Client: The site is a largely helical surface where greasy leucines lie among charged side chains, so a binder must cover hydrocarbon without stranding a charge. It belongs to a DUF5339 domain-containing protein from Morganellaceae, and the binder is a nanobody.

The target sequence is: MKRLLLAFCLTPVLAMAENAPLNISELANDYCEITGQTLSEAYSTNKTNSELTQATIAKLKSENVDLKQLETLESDLRQNLATAIDAIRSNKSNFANEADFQKSLNDSISACKLQTELLLNKS

The starting nanobody is: DVQLVESGGGLVQPGGSLRLSCAASESISSSTPMAWYRQGPGEQRELVAVILGDGNTIYADSVKGRFTISRDNAKNMVYLLMSNLRPEDTAVYYCNRGRDPPWGQGTQVTVSS

The two are predicted to dock like this:
């Protein structure tokens, strides 16, 4: 249960899909890697929730990860990131060490990529 | 370096059923998501079904209700039960851990009208 908490927090909400993105697997990969790095920093640094969330939004924009193509509202993403960061920090003792956390995070990033790709490939 | 070997493909008529198997050469963590993909002639490989570490499953809309993914972690196996097959399901089917190489040779499924 706790090892899968991260997968649900990374997955975008695709309530109103109108058009499939041109390269679904690349979009899913970039989104999930960038948001996954945020969660890695939540574990390993003292940056505030707001700092991490704002940096994540800026990184997505600079890497041309278009939230419109993910059909994800920026406000929903900010809320989901904030929730995931808090969950990591409140449950940090559930991980034996950083290597244990990183393995769980890598599984969650992989789940994020697969789930996002399937959600985007609804047409 | 985990090797994945797909099997169980064949020629079936529309409406038929097949069960695909994916054998892993060594243990894969039960928390690792596993997936089936397919690739038709001249097309890109597309994701068909996912099974997550907690056992939850997710399907592409084109196969939902007809395909069932499952896994047996003790046997290092992943399965795809395909029913009510259609000509558009004709493809080479692959299993993988996300889109990470290496890919197996796949197993050919041909649904002839």
């Amino acid at each position: 249960m706790k090892r899968l908490l991260l997968a649900f927090c990374l997955t975008p909400v695709l309530a109103m899909a109108e058009n499939a993105p041109l390269n679904i697997s690349e979009l899913a990969n970039d989104y999930c890697e960038i948001t996954g790095q945020t969660l890695s920093e939540a574990y390993s640094t003292n940056k505030t929730n707001s700092e991490l969330t704002q940096a994540t939004i800026a990184k997505l924009k600079s890497e041309n990860v278009d939230l419109k193509q993910l059909e994800t509202l920026e406000s929903d993403l900010r809320q989901n990131l904030a929730t995931a960061i808090d969950a990591i920090r409140s449950n940090k003792s559930n991980f034996a060490n950083e290597a244990d956390f990183q393995k769980s995070l890598n599984d969650s990033i992989s789940a994020c990529k697969l789930q996002t790709e399937l959600l985007l490939n609804k047409s | 370096d985990v090797q994945l070997v797909e099997s169980g493909g064949g020629l079936v008529q529309p409406g038929g059923s097949l069960r695909l198997s994916c054998a892993a050469s060594e243990s894969i963590s039960s928390s690792t998501p596993m997936a089936w993909y397919r690739q038709g002639p001249g097309e890109q490989r597309e994701l068909v079904a996912v099974i997550l570490g907690d056992g939850n499953t997710i399907y592409a809309d084109s196969v939902k209700g007809r395909f069932t993914i499952s896994r047996d972690n003790a046997k290092n196996m992943v399965y795809l039960l395909m029913s009510n097959l259609r000509p558009e399901d004709t493809a080479v089917y692959y299993c993988n851990r996300g889109r990470d190489p290496p890919w197996g040779q796949g197993t050919q499924v041909t649904v002839s009208s």

Consultant: All structures and binding outcomes here are computed predictions rather than laboratory measurements. Numbering runs sequentially along each chain, not by an antibody scheme.

Initially, binder Pro33 rests on target Ser110 and Ala111, while Ala35, Leu47, Val50, Leu52 and Ile58 cover the stretch from target Ala111 to Leu118. Binder Ser31 hydrogen-bonds to target Asp107, and binder Arg99 forms a salt bridge with target Glu117.

Client: The first step changes Tyr59 to Lys and Gly98 to Leu. Does the nanobody still hold on as well?

Consultant: No, it is predicted to hold on far less well. Binder Tyr59 in CDR2 only grazes target Leu118, and Gly98 in CDR3 grazes target Leu114. The variant has no reliable pose, and neither substitution can be blamed alone. The starting design remains the current lead.

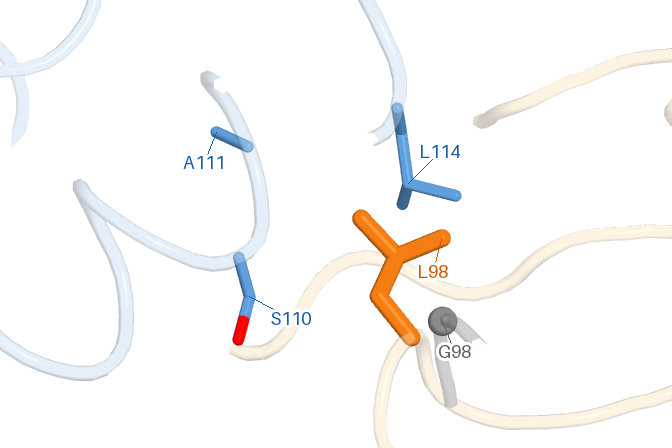
Gly98 to Leu, overlaid on the earlier pose near target Ser110, Ala111 and Leu114, with the old side chain gray, the new one orange and target residues blue. In every panel, a dashed line is a polar contact in that particular model; the text goes by what most predictions agree on, which may be fewer bonds.

Client: After Thr32 to Lys, Gly55 to Asp and Pro101 to Gly, does binding go down?

Consultant: Yes, predicted binding drops sharply, with no dependable pose. Binder Thr32 in CDR1 brushes target Asp107, and the other two positions have no steady contact, so the contacts explain little. Placing lysine near an acid does not guarantee a gain.

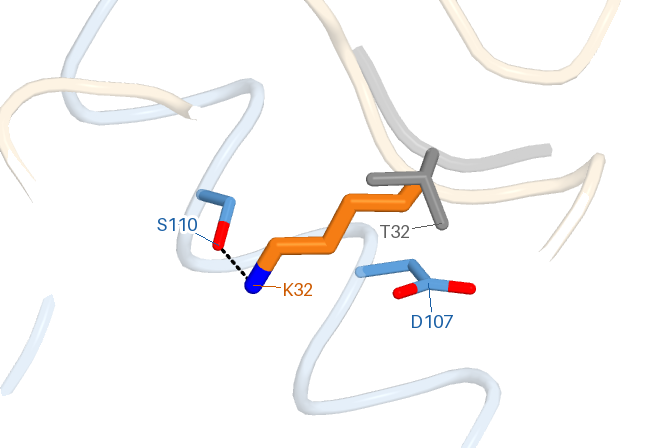
Thr32 to Lys beside target Asp107 and Ser110.

Client: Do Ser31 to His, Thr32 to His and Ile58 to Leu make it a weaker binder?

Consultant: Not weaker; stronger, in fact, by prediction. Binder His31 loses serine's hydrogen bond to target Asp107, but His32 makes one instead, as its ring nitrogens allow. Leu58 in CDR2 covers target Gln115 and Leu118 as isoleucine does, and binder Pro33 gains contact with target Leu114. The credit cannot be divided, and all three enter the current lead.

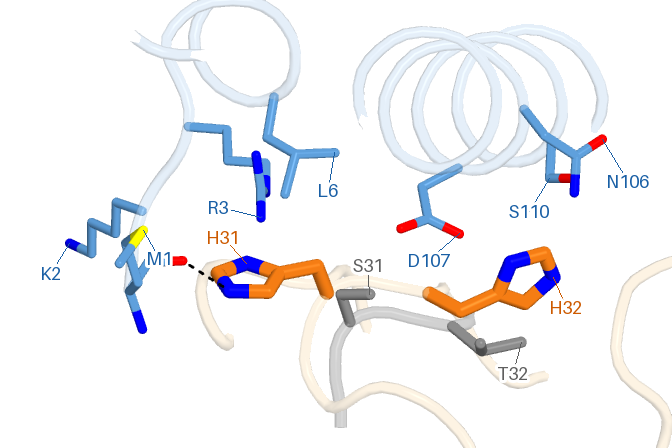
Ser31 to His and Thr32 to His near target Arg3, Asp107 and Ser110.

Client: With His32 to Lys and Leu52 to Arg, is the hold as good as before?

Consultant: No, the modelled hold is much poorer, and the pose is uncertain. The variant replaces the histidine bonded to target Asp107 and the CDR2 leucine lying on target Ala111 and Gln115. A charge may suit that small nonpolar patch badly, though either substitution could be responsible.

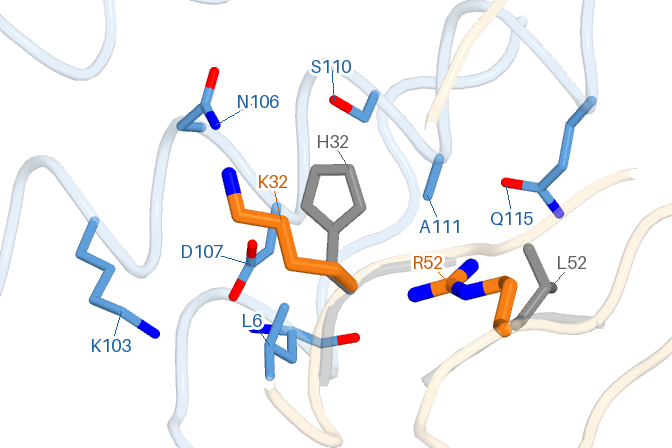
Leu52 to Arg and His32 to Lys, overlaid on the earlier pose near target Asp107, Ala111 and Gln115.

Client: Does binding fall after Leu52 to His, Gly98 to Asp and Arg99 to Trp?

Consultant: Yes, it is expected to fall steeply, and no convincing pose emerges. Tryptophan cannot replace the charge binder Arg99 offers target Glu117, and histidine is more polar than the leucine against target Ala111. The effect of Asp98 cannot be separated from theirs.

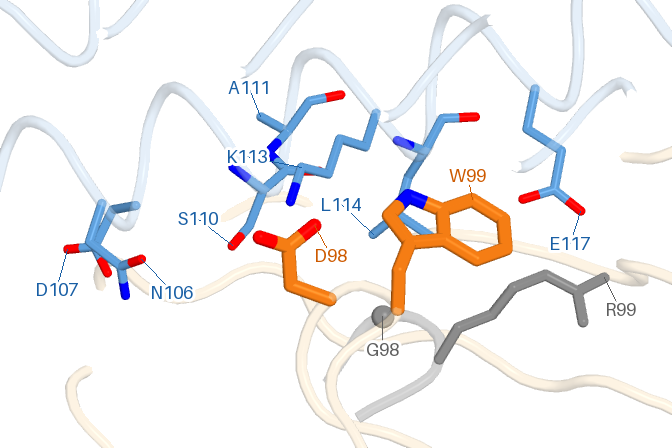
Arg99 to Trp and Gly98 to Asp, overlaid on the earlier pose near target Ser110, Lys113 and Glu117.

Client: Does Leu58 to Tyr, alone, weaken the binder?

Consultant: Yes, it is a far weaker binder in the prediction, without a trustworthy pose. Both leucine and isoleucine fit against target Gln115 and Leu118, so I infer that the space favors an aliphatic side chain over a larger, rigid ring.

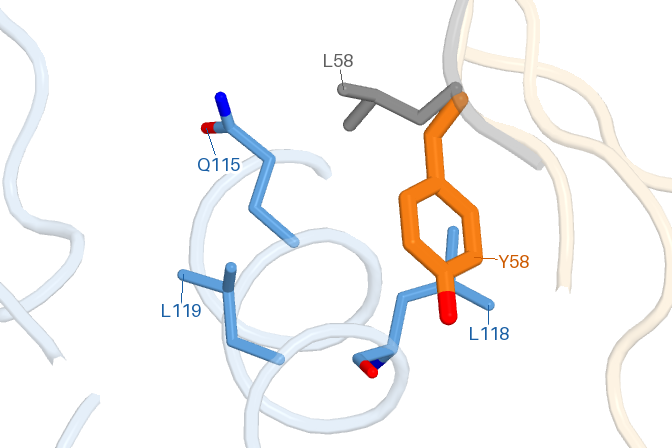
Leu58 to Tyr, overlaid on the earlier pose near target Gln115, Leu118 and Leu119.

Client: Does the variant with only Gly98 to Asp hold on as well?

Consultant: Yes, and even better, the prediction says. Where glycine merely skims target Leu114, the carboxylate accepts a hydrogen bond from target Ser110. Binder His32 shifts its hydrogen bond from target Asp107 to Ser110, and binder Pro33 settles against Asp107. Asp98 joins the current lead, and its earlier poor showing probably reflects its companions.

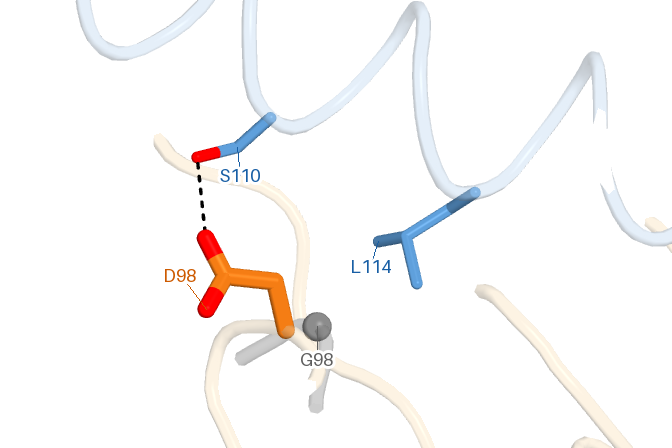
Gly98 to Asp beside target Ser110 and Leu114.

Client: After Ser29 to Phe, His32 to Arg and Leu52 to Tyr, is binding going down?

Consultant: Yes, computed binding goes far down, leaving no credible pose. All three side chains grow: at binder 29 in CDR1 beside target Lys103, at 32 beside target Asp107 and Ser110, and at 52 over target Ala111. Crowding is plausible, but I cannot locate it.

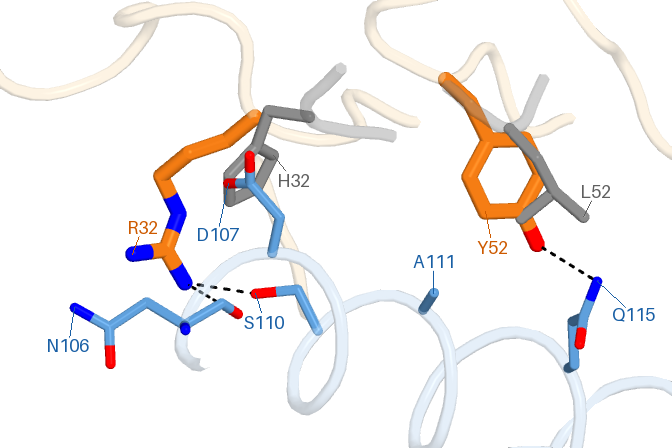
Leu52 to Tyr and His32 to Arg near target Asp107, Ser110, Ala111 and Gln115.

Client: Would Ser29 to Tyr, His32 to Tyr and Arg99 to Asn give a weaker binder?

Consultant: Yes, a much weaker one is predicted. Binder Tyr29 finds no steady partner, and Tyr32 leans on target Asp107 without histidine's bond to Ser110. Short, neutral Asn99 loses the salt bridge to target Glu117, while binder Pro33 slips off target Asp107 and Leu114. Any of these losses may contribute.

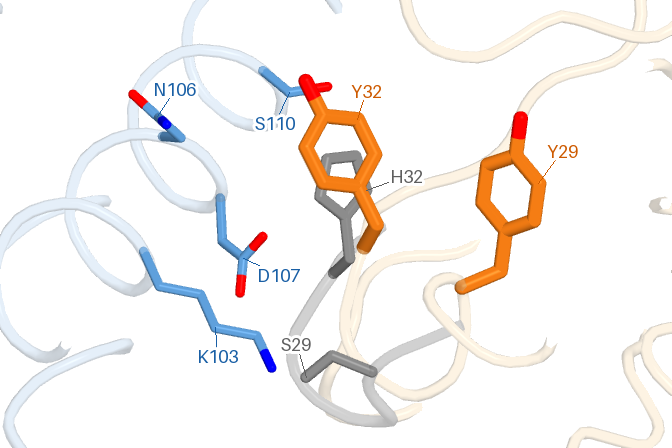
His32 to Tyr and Ser29 to Tyr near target Lys103, Asp107 and Ser110.

Client: With Ser29 to Trp, Val50 to Ile and Asp98 to Phe, does it keep its grip?

Consultant: No, the expected grip is far looser, and no pose is well supported. Phenylalanine cannot make binder Asp98's hydrogen bond to target Ser110. Isoleucine adds bulk where Val50 in CDR2 already meets target Leu114 and Leu118, and tryptophan enlarges a peripheral residue. Their separate effects are unknown.

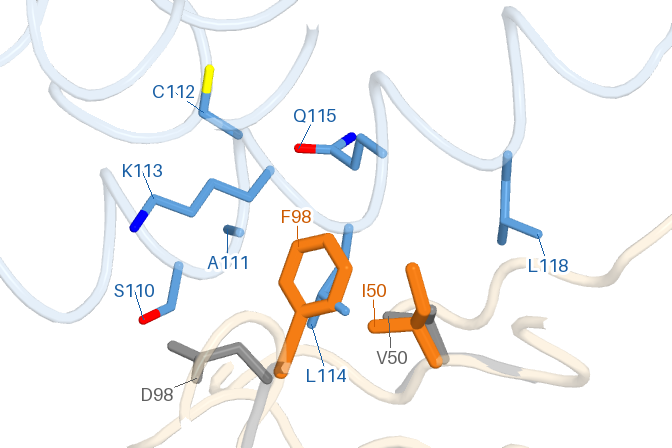
Asp98 to Phe and Val50 to Ile, overlaid on the earlier pose near target Ser110, Leu114 and Leu118.

Client: Does binding decline after Arg99 to Lys?

Consultant: Yes, predicted binding declines greatly. Yet binder Lys99 keeps the salt bridge to target Glu117, adds hydrogen bonds to target Ser25 and Asn29, and touches target Lys113 and Leu114. Binder His32 moves its bond from target Ser110 back to Asp107, and Pro33 leaves Asp107. These contacts do not explain so large a loss, but positive charge alone appears insufficient here. Arg99 stays.

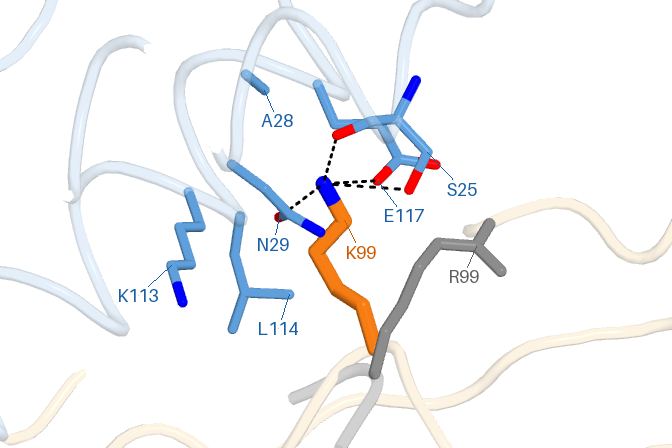
Arg99 to Lys among target Ser25, Asn29, Lys113 and Glu117.

Client: Does Pro33 to Val make the binder weaker?

Consultant: Yes, far weaker as modelled, with no secure pose. Binder Pro33 in CDR1 nestles against target Asp107, Ser110, Ala111 and Leu114. Valine is similar in size but lacks the ring that restrains the backbone, so shape and rigidity probably matter.

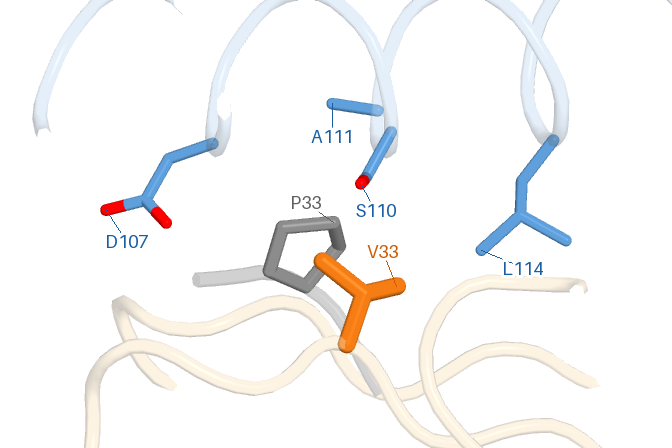
Pro33 to Val against target Asp107, Ser110, Ala111 and Leu114.

Client: With Arg97 to Phe, Asp98 to Thr and Arg99 to Ser, does it hold on as before?

Consultant: No, it is computed to hold on much less well. Binder Phe97, like the arginine, only skims target Ser110 and Leu114. Thr98 loses the bond to Ser110, and Ser99 hydrogen-bonds to target Asn29 but gives up Glu117. Binder Leu52 also leaves target Ala111. Stripping CDR3 of its polar anchors may be the cost.

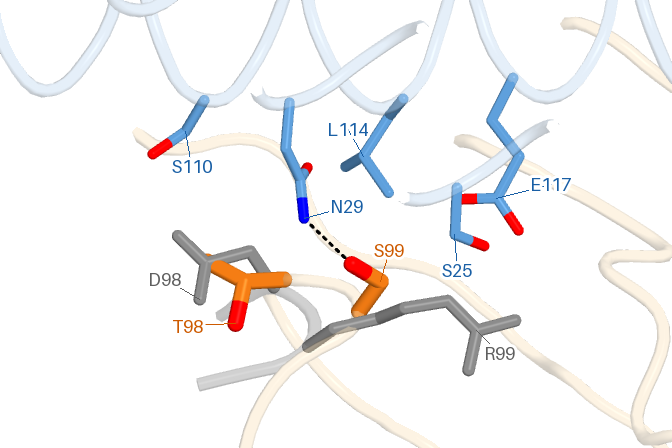
Arg99 to Ser and Asp98 to Thr near target Ser25, Asn29, Ser110 and Glu117.

Client: After His31 to Ser and Pro101 to Gln, does binding go down?

Consultant: No, it is predicted to go up instead. In the current lead, binder His31 hydrogen-bonds to target Arg3. The restored serine bonds to target Lys103 and Asp107, a pairing that suits a hydroxyl able to both accept and donate. Binder Asp98 gains a salt bridge with target Lys113, although His32 loses its bond to target Ser110 and Leu52 leaves target Gln115. Gln101 in CDR3 has no steady contact but could influence the loop, so neither substitution gets sole credit. Both carry forward.

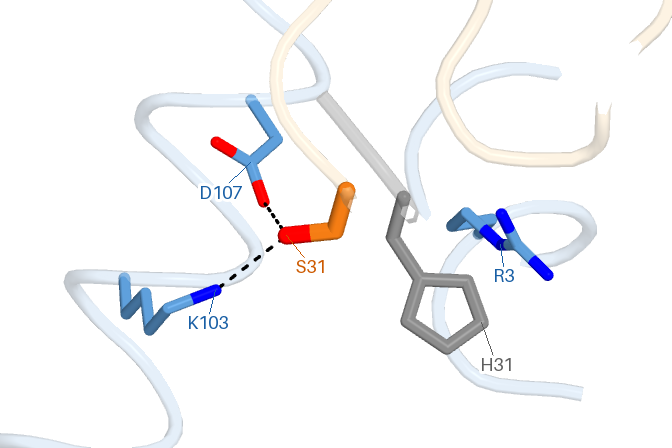
His31 to Ser near target Arg3, Lys103 and Asp107.

Client: On this new lead, does Pro33 to Val weaken binding?

Consultant: Yes, predicted binding is again far weaker, with the pose unresolved. Proline here covers target Ser110, Ala111 and Leu114, and the repeat suggests that valine fits poorly with either residue at binder 31.

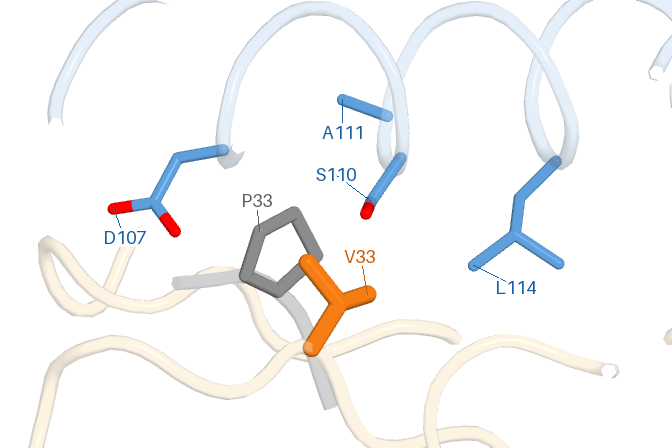
Pro33 to Val beside target Ser110, Ala111 and Leu114.

Client: Does the Pro33 to Ala variant hold on as well?

Consultant: No, it is expected to hold on less well, though the loss is milder than with valine. Of proline's partners, alanine keeps only target Ala111. Binder Ser31 loses its bond to target Lys103, and binder Asp100 takes over target Lys113 from Asp98 while nearing the like-charged target Glu33. A methyl seems to fit without filling the space or bracing the loop.

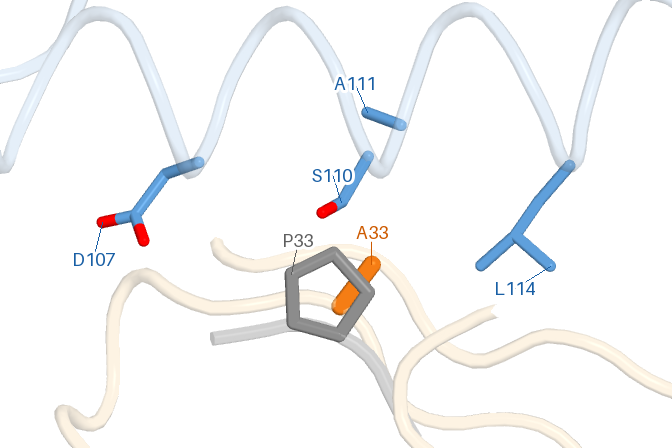
Pro33 to Ala near target Ser110, Ala111 and Leu114.

Client: Is binding reduced after Asp98 to Val?

Consultant: Yes, modelled binding goes down. Valine still lies against target Ser110, Lys113 and Leu114, but makes neither the hydrogen bond nor the salt bridge. Binder Arg99 also swings from target Ser25 and Glu117 to target Glu33 and Asn106. Packing alone appears insufficient.

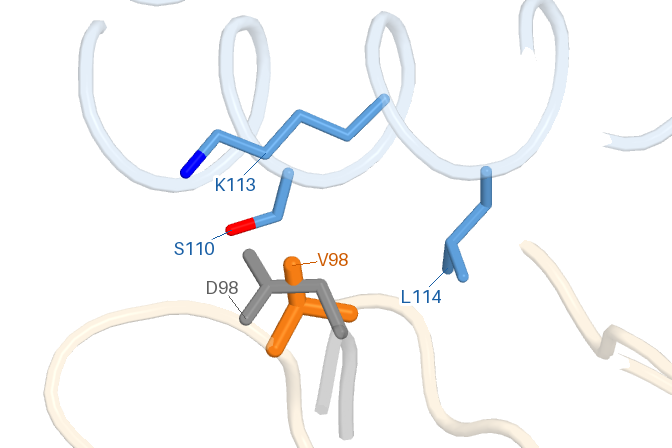
Asp98 to Val against target Ser110, Lys113 and Leu114.

Client: Does Asp98 to Asn make it a weaker binder?

Consultant: Yes, a weaker binder by prediction. Asparagine has nearly the same shape and keeps the hydrogen bond to target Ser110, but cannot form the salt bridge with target Lys113. Binder Ser31 also loses target Lys103, while His32 regains its bond to target Ser110. The comparison suggests that the negative charge itself contributes, so Asp98 stays.

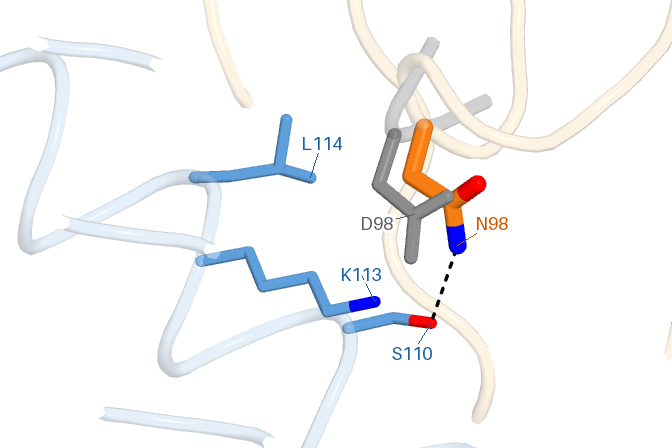
Asp98 to Asn beside target Ser110, Lys113 and Leu114.

Client: Which design comes out best overall?

Consultant: The one carrying Thr32 to His, Ile58 to Leu, Gly98 to Asp and Pro101 to Gln. Its predicted binding is far better than the start's, and its interface is confidently modelled.

Its sequence is: DVQLVESGGGLVQPGGSLRLSCAASESISSSHPMAWYRQGPGEQRELVAVILGDGNTLYADSVKGRFTISRDNAKNMVYLLMSNLRPEDTAVYYCNRDRDQPWGQGTQVTVSS

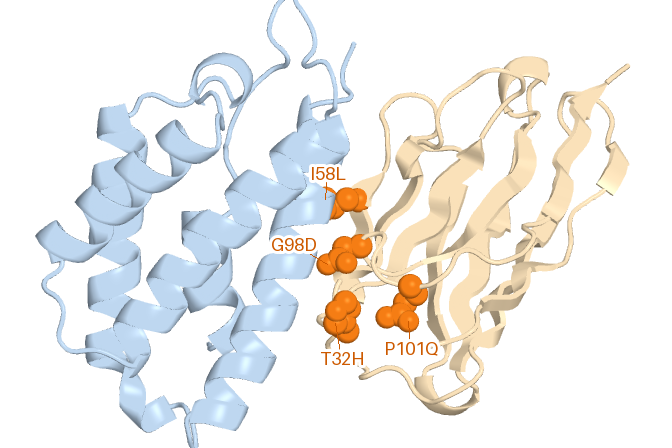
The final complex, with the target pale blue, the binder pale orange and side chains that differ from the start as orange spheres.

Client: What does this target want from a binder?

Consultant: The predictions favor a compact nonpolar center with specific polar partners around it. Binder Pro33 covers target Ser110, Ala111 and Leu114, while aliphatic Leu47, Val50, Leu52 and Leu58 together cover target Ala111, Leu114, Gln115 and Leu118. Binder 98 does best as aspartate, engaging target Ser110 and Lys113, and 99 as arginine, paired with target Glu117. Small hydroxyls at binder 29 and 31 meet target Lys103, with Ser31 also reaching Asp107.

They disfavor replacing Pro33, tyrosine at 58, a neutral residue at 98, and even lysine at 99. Aromatics at 29, long cations at 32, and rings or charge at 52 also fare badly, but only alongside other substitutions, so those warnings are less certain.